Designing an antibody against a YdhG-like protein

The target was a bacterial YdhG-like domain-containing protein.

Target sequence: MIDEKVDQLLQELQITNPERYELVQAARNAIYSVVPNATERVMYGGFMFSGDAQFCGVFAYREHVSVEFGRGCDLPDPRGVLEGSGKLRRHIRLVSIADITGKFLEQYVDAAYRNSKLT

Starting antibody Fv, with each chain numbered sequentially: VH: EVQLVESGAEVKKPGSSVKVSCKASGGSFSNVAISWVRQAPGQGLEWMGRILPIYGTTRYAQKFQGRVTITADESTSTAYMELSSLRSEDTAVYYCARRNLPSGGYALDYWGQGTTVTVSS VL: QSALTQPASVSGSLGQSVTISCTGTSSNIGAYGAVSWYQQHPGKAPNLMIYDNKRASGVSNRFSGSKSGNTASLTISGLQAEDEADYYCSSLDSPFYWVFGGGTKLTVL

Every structure and outcome here was predicted by computer, and none was tested experimentally.

The first variant combined heavy I54S, heavy P102Y and light A34V, and it was predicted to bind better. Heavy Pro102 had only grazed the target, whereas the tyrosine lay against target Ile2, Arg28 and Tyr32, suggesting that its larger ring covered surface the proline could hardly reach. Heavy Ser54 gave up the isoleucine's contacts with target Gln25 and Ala26, and light Val34 met target Asn37 where alanine had met Pro36. No single replacement could take the credit, and all three entered the running best.

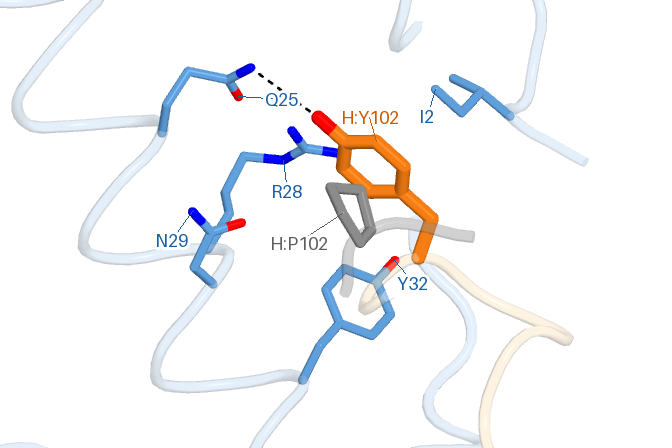
Heavy P102Y is shown with the old side chain in gray, the new one in orange, and target residues including Ile2, Arg28 and Tyr32 in blue. Throughout, dashed lines are the polar contacts of just the one model drawn; a bond that most other predictions lack is treated as absent in the text.

Next came heavy L52I and R59L, a predicted gain. Heavy Ile52 rested on target Ser33, just as leucine had. Heavy Leu59 lost the arginine's salt bridge to target Glu106, but heavy Tyr55 now leaned on that glutamate and hydrogen-bonded to target Ser33, while heavy Thr57 bonded to target Thr101. These new contacts may have outweighed the lost bridge. Both replacements were carried forward.

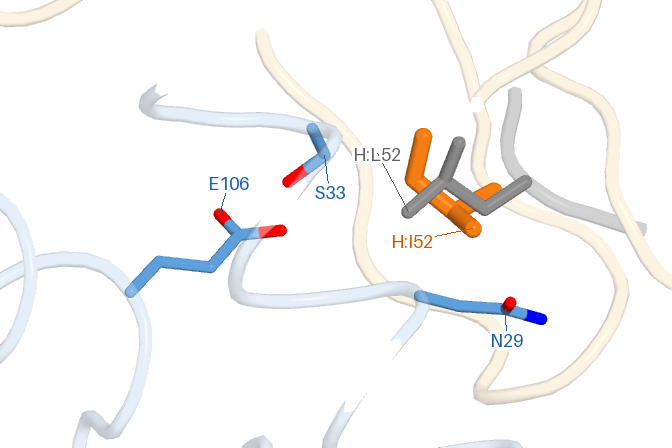
Heavy L52I is shown beside target Asn29, Ser33 and Glu106.

Heavy Y55S with heavy Y102S was expected to hurt badly. Heavy Tyr55 had covered target Asn29, Ala30, Ile100 and Glu106, and heavy Tyr102 had covered target Ile2, Asn29 and Tyr32. The variant could not be placed reliably, so its contacts were unknown, but two small serines probably buried much less surface. The running best stayed as it was.

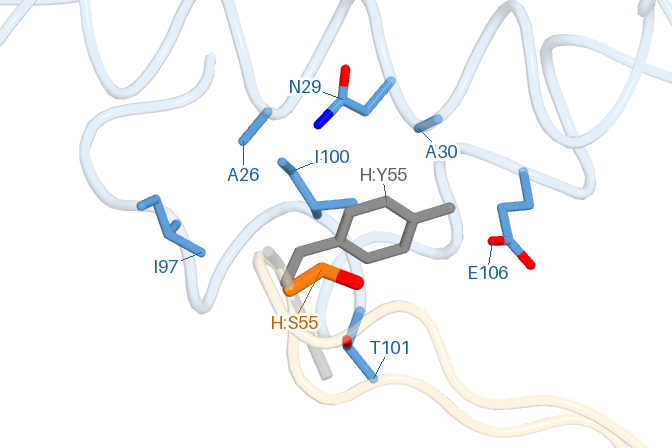
Heavy Y55S is overlaid on the earlier pose, near target Ala30, Ile100 and Glu106.

When heavy Y102S was paired with light F96E, predicted binding was essentially unchanged. Heavy Ser102 only brushed the target, and light Glu96 lost the phenylalanine's contacts with target Val34, Glu106, Gln107 and Asp110. However, heavy Ser103 now met target Tyr32 and bonded to the backbone of target Ala38, and heavy Gly104 made a backbone hydrogen bond with target Pro36. The heavy CDR3 loop apparently compensated. Neither replacement was kept.

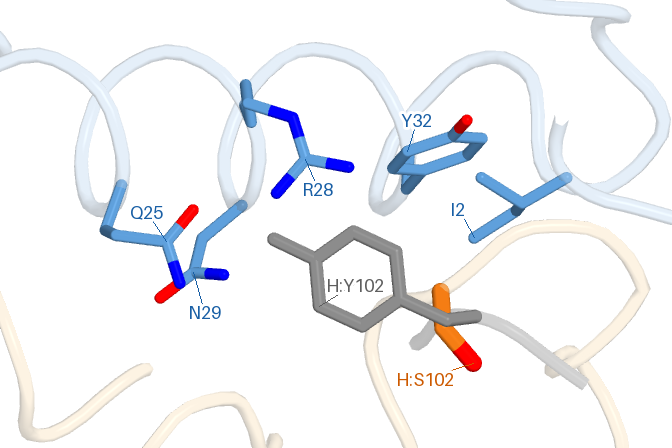
Heavy Y102S appears with target Ile2, Asn29 and Tyr32.

Heavy S54A, heavy L101G and light F96E together gave a large predicted loss. In the running best, heavy Ser54 hydrogen-bonded to target Asn29, and heavy Leu101 sat against target Asn29, Tyr32 and Ser33. No dependable structure emerged for the variant, which was dropped. Since light F96E had just been tolerated in other company, suspicion fell on the heavy replacements: alanine lacks the hydroxyl, and glycine removes a side chain while loosening the loop.

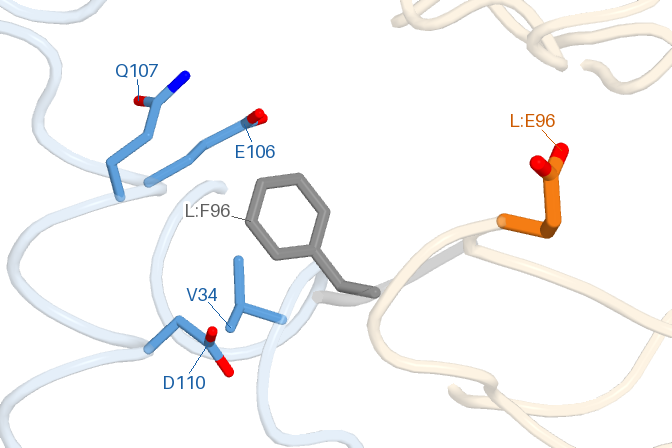
Light F96E is overlaid on the earlier pose, beside target Val34, Glu106, Gln107 and Asp110.

The variant with heavy R50K and Y55L was expected to be a far weaker binder. Heavy Arg50 had formed a salt bridge with target Glu106, and heavy Tyr55 had hydrogen-bonded to the same carboxylate. Lysine keeps the charge but has less reach and fewer hydrogen-bond donors, and leucine has no polar group. Disturbing both partners of that glutamate may have been too much, though the new geometry was uncertain. The pair was set aside.

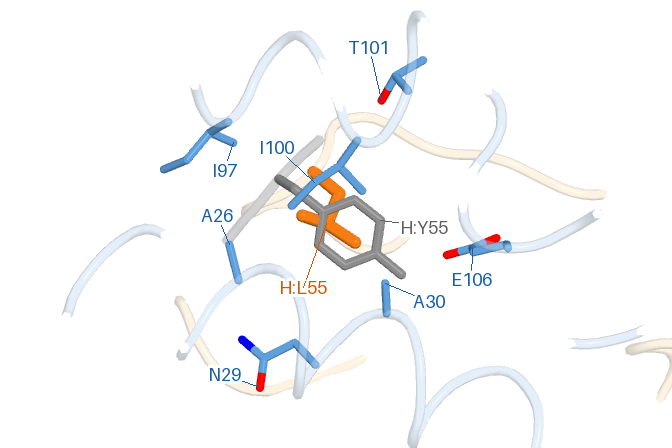
Heavy Y55L is drawn with target Ala30, Ile97, Ile100 and Glu106.

With light Y32R, D52L and F96S, predicted binding was sharply reduced. Light Tyr32 had bonded to target Asp110 and rested against target Tyr113, with light Phe96 along the same helix, while light Asp52 had hardly reached target Asn37. Removing both rings from that helix was a plausible cause, but there was no trustworthy pose to confirm it. None of the three was kept.

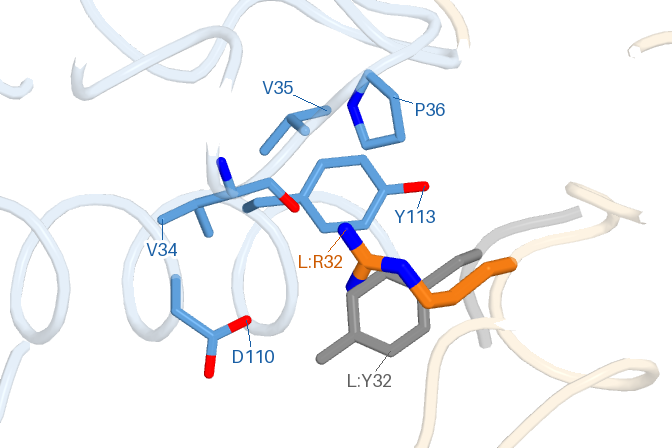
Light Y32R is overlaid on the earlier pose, near target Pro36, Asp110 and Tyr113.

Heavy I52L, S54I and Y102P restored three starting residues, and the variant was predicted to bind far worse. Heavy Ser54 and Tyr102 had both been hydrogen-bonding to target Asn29, which the side chains of isoleucine and proline cannot do. Leucine and isoleucine at heavy position 52 had both contacted target Ser33, so that exchange seemed the least likely cause. The variant's own contacts could not be established, and the running best stood.

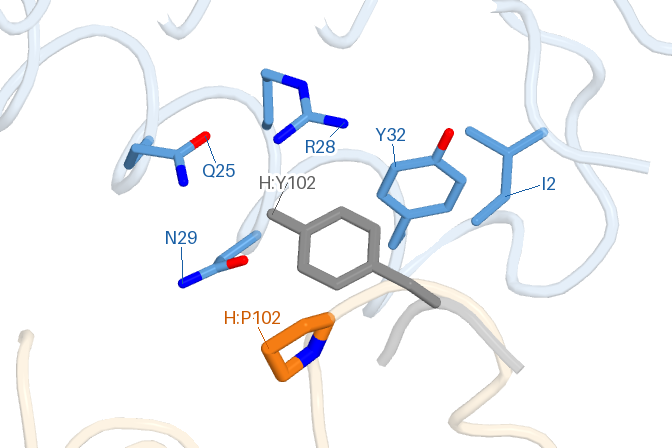
Heavy Y102P is shown with target Ile2, Arg28, Asn29 and Tyr32.

Light A31V, Y32F and D52H brought a large predicted loss. The backbone of light Ala31 had bonded to target Tyr113 and Lys117, a close approach that a branched valine might crowd. Phenylalanine kept the ring of light Tyr32 but lacked the hydroxyl suited to target Asp110. Without a reliable placement, these possibilities could not be separated from any effect of the histidine, and all three were discarded.

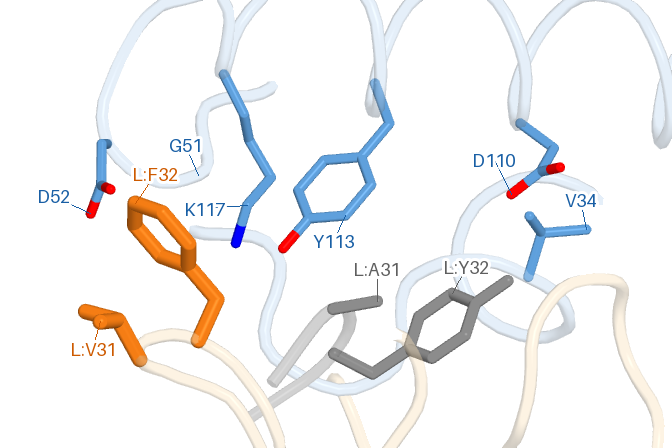
Light Y32F and A31V are overlaid on the earlier pose, beside target Asp110, Tyr113 and Lys117.

Heavy I52L with Y55I was expected to help. Heavy Leu52 kept the contact with target Ser33. Heavy Ile55 surrendered the tyrosine's hydrogen bonds but settled against target Ala26, Ile97 and Ile100, a nonpolar patch suited to a branched hydrocarbon. Meanwhile, heavy Thr57 switched its hydrogen bond from target Thr101 to Glu106, perhaps taking over the tyrosine's polar role. Unlike the earlier heavy Y55L variant, this one also retained heavy Arg50. It became the running best.

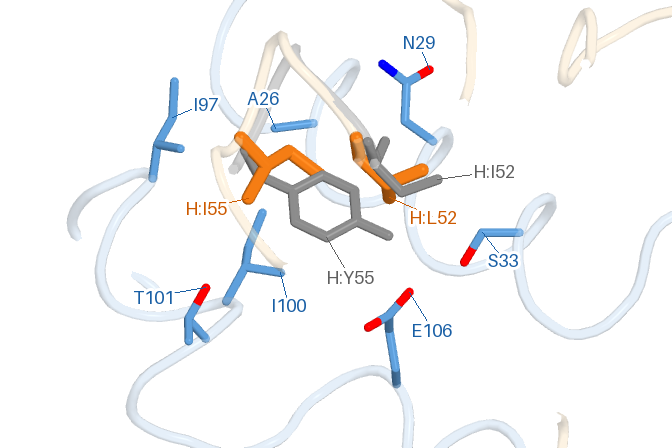
Heavy Y55I and I52L appear with target Ala26, Ser33, Ile97 and Ile100.

Predicted binding was greatly reduced by heavy S30Y, heavy R99H and light F96P. Heavy Tyr30 reached target Gln25 and Asn29, where serine had made no lasting contact. But heavy His99 lost the arginine's hydrogen bond to the backbone of target Ser33, and light Pro96 touched only target Val34, leaving the helix around target Gln107. Heavy Asn31 and Tyr102 also lost bonds to target Asn29. The losses seemed to outweigh the additions, and the variant was dropped.

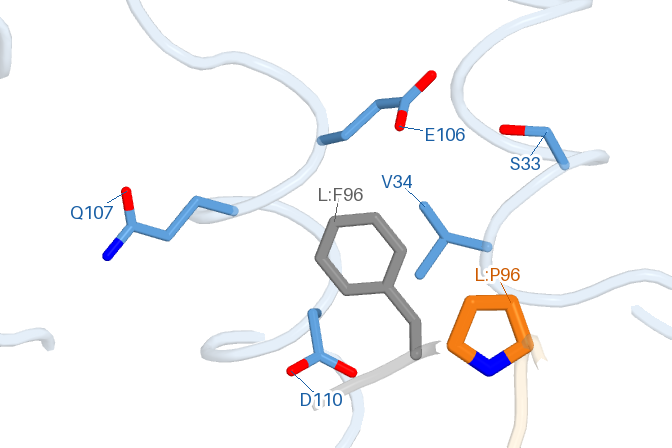
Light F96P is shown beside target Val34, Glu106, Gln107 and Asp110.

Heavy R50F, light Y32F and light D52S were expected to make a much weaker binder. Heavy Arg50 had engaged target Ser33 and Glu106, and light Tyr32 had bonded to target Asp110, while light Asp52 had no consistent contact. The modelled arrangement was unreliable, but the phenylalanines would presumably have deprived both target carboxylates of a polar partner. Nothing was carried forward.

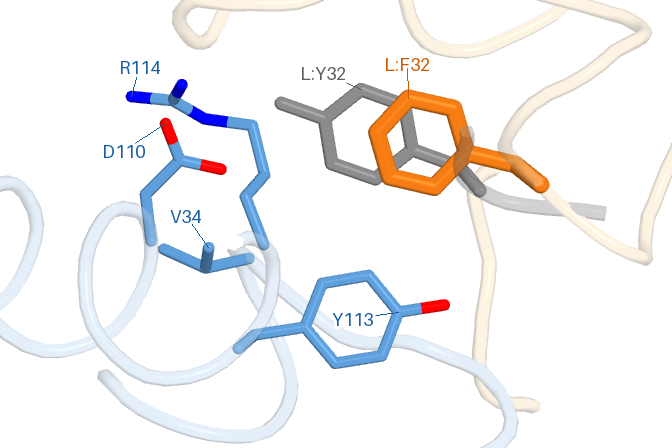
Light Y32F is overlaid on the earlier pose, near target Asp110, Tyr113 and Arg114.

Heavy N31S and R99L left predicted binding about the same. Heavy Ser31 lost the asparagine's hydrogen bond to target Asn29, and heavy Leu99 lost the arginine's hold on target Ser33. The contacts did not explain why this cost so little, but the result argued against blaming the earlier heavy R99H variant's loss on the missing arginine alone. The running best was retained.

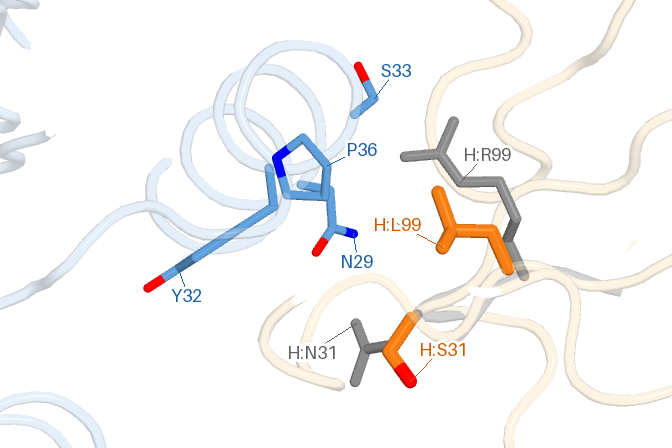
Heavy R99L and N31S are drawn with target Asn29, Tyr32, Ser33 and Pro36.

Heavy I55Y, L59R and Y102K produced a steep predicted loss. Heavy Tyr55 and Arg59 regained their bonds to target Glu106, but the isoleucine's contacts with target Ala26 and Ile97 disappeared. Heavy Lys102 merely skimmed the target where tyrosine had been well seated. Its loop made the same substitute contacts seen with serine, yet this time the light chain lost hydrogen bonds to target Asp110 and Tyr113, which may help explain the difference. The variant was not kept.

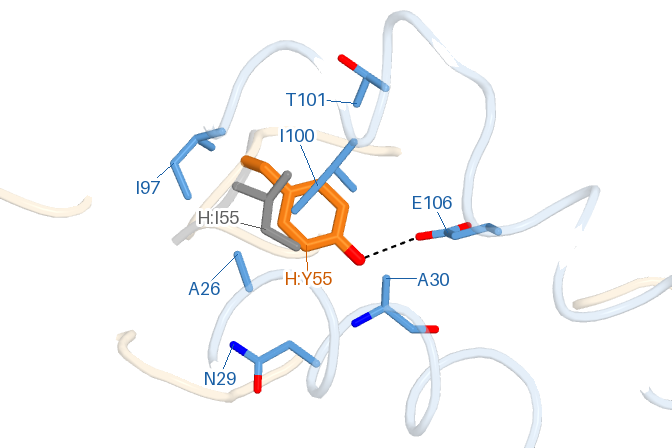
Heavy I55Y appears with target Ala26, Ile97, Ile100 and Glu106.

The variant carrying heavy I55Y, heavy L101R and light Y32F was predicted to bind much worse. The antibody was modelled in a different position, with heavy Tyr55 at target Cys73 and Lys87, and light Phe32 near target Pro78, Phe104 and Tyr108. Heavy Arg101 found no stable partner, whereas leucine had lain against target Asn29, Tyr32 and Ser33. The move suggested that the original fit had been disrupted, without showing which replacement was responsible. All three were dropped.

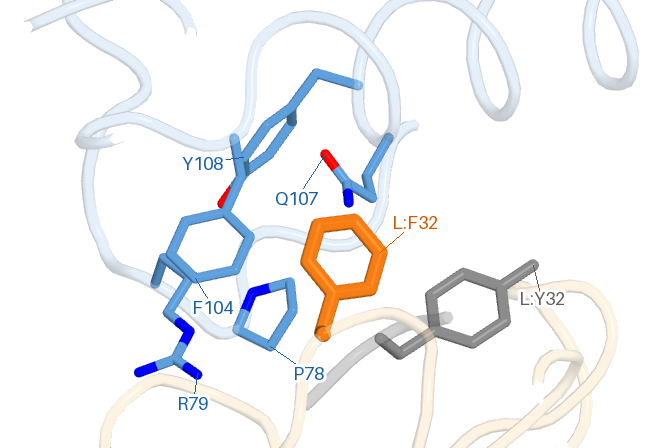
Light Y32F is shown with the old binder laid onto the new pose, near target Pro78, Phe104 and Tyr108.

The best design overall therefore came from the tenth variant. It differed from the start by heavy I54S, Y55I, R59L and P102Y and by light A34V, and it was expected to be a far stronger binder, with a confidently modelled interface.

Final sequence: VH: EVQLVESGAEVKKPGSSVKVSCKASGGSFSNVAISWVRQAPGQGLEWMGRILPSIGTTLYAQKFQGRVTITADESTSTAYMELSSLRSEDTAVYYCARRNLYSGGYALDYWGQGTTVTVSS VL: QSALTQPASVSGSLGQSVTISCTGTSSNIGAYGVVSWYQQHPGKAPNLMIYDNKRASGVSNRFSGSKSGNTASLTISGLQAEDEADYYCSSLDSPFYWVFGGGTKLTVL

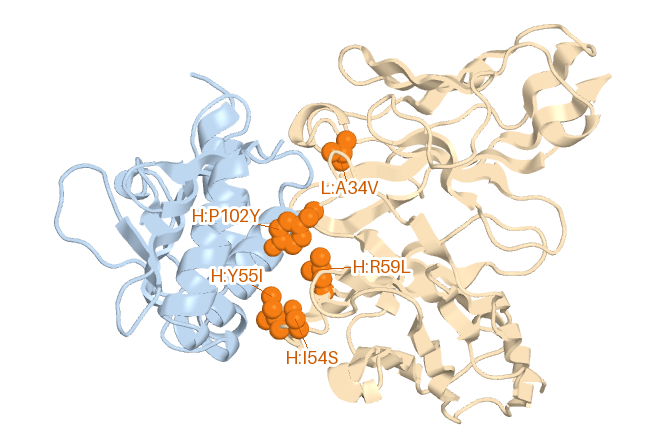
The whole final complex is shown with the target in pale blue, the binder in pale orange, and side chains that differ from the start as orange spheres.

Taken together, the predictions favored nonpolar coverage of the target's helices, with polar partners for its acidic residues. On the heavy chain, that meant isoleucine at 55 against target Ala26, Ile97 and Ile100, leucine at 101 and tyrosine at 102 around target Asn29 and Tyr32, and a small hydroxyl at 54. Target Glu106 was served by heavy Arg50 and Thr57, with no apparent need for another arginine at heavy 59. On the light chain, the favored design placed Ala31 and Tyr32 by target Tyr113, the tyrosine bonding to target Asp110, with light Phe96 along that helix and light Val34 at target Pro36 and Asn37.

The predictions disfavored every combination that replaced heavy Arg50, heavy Leu101 or light Tyr32, even with lysine for arginine or phenylalanine for tyrosine, and they disfavored serines at heavy 55 and 102 together. Heavy positions 31, 99 and 102 and light position 96 tolerated change in some settings. Because replacements always came in groups, these preferences were inferences from combinations.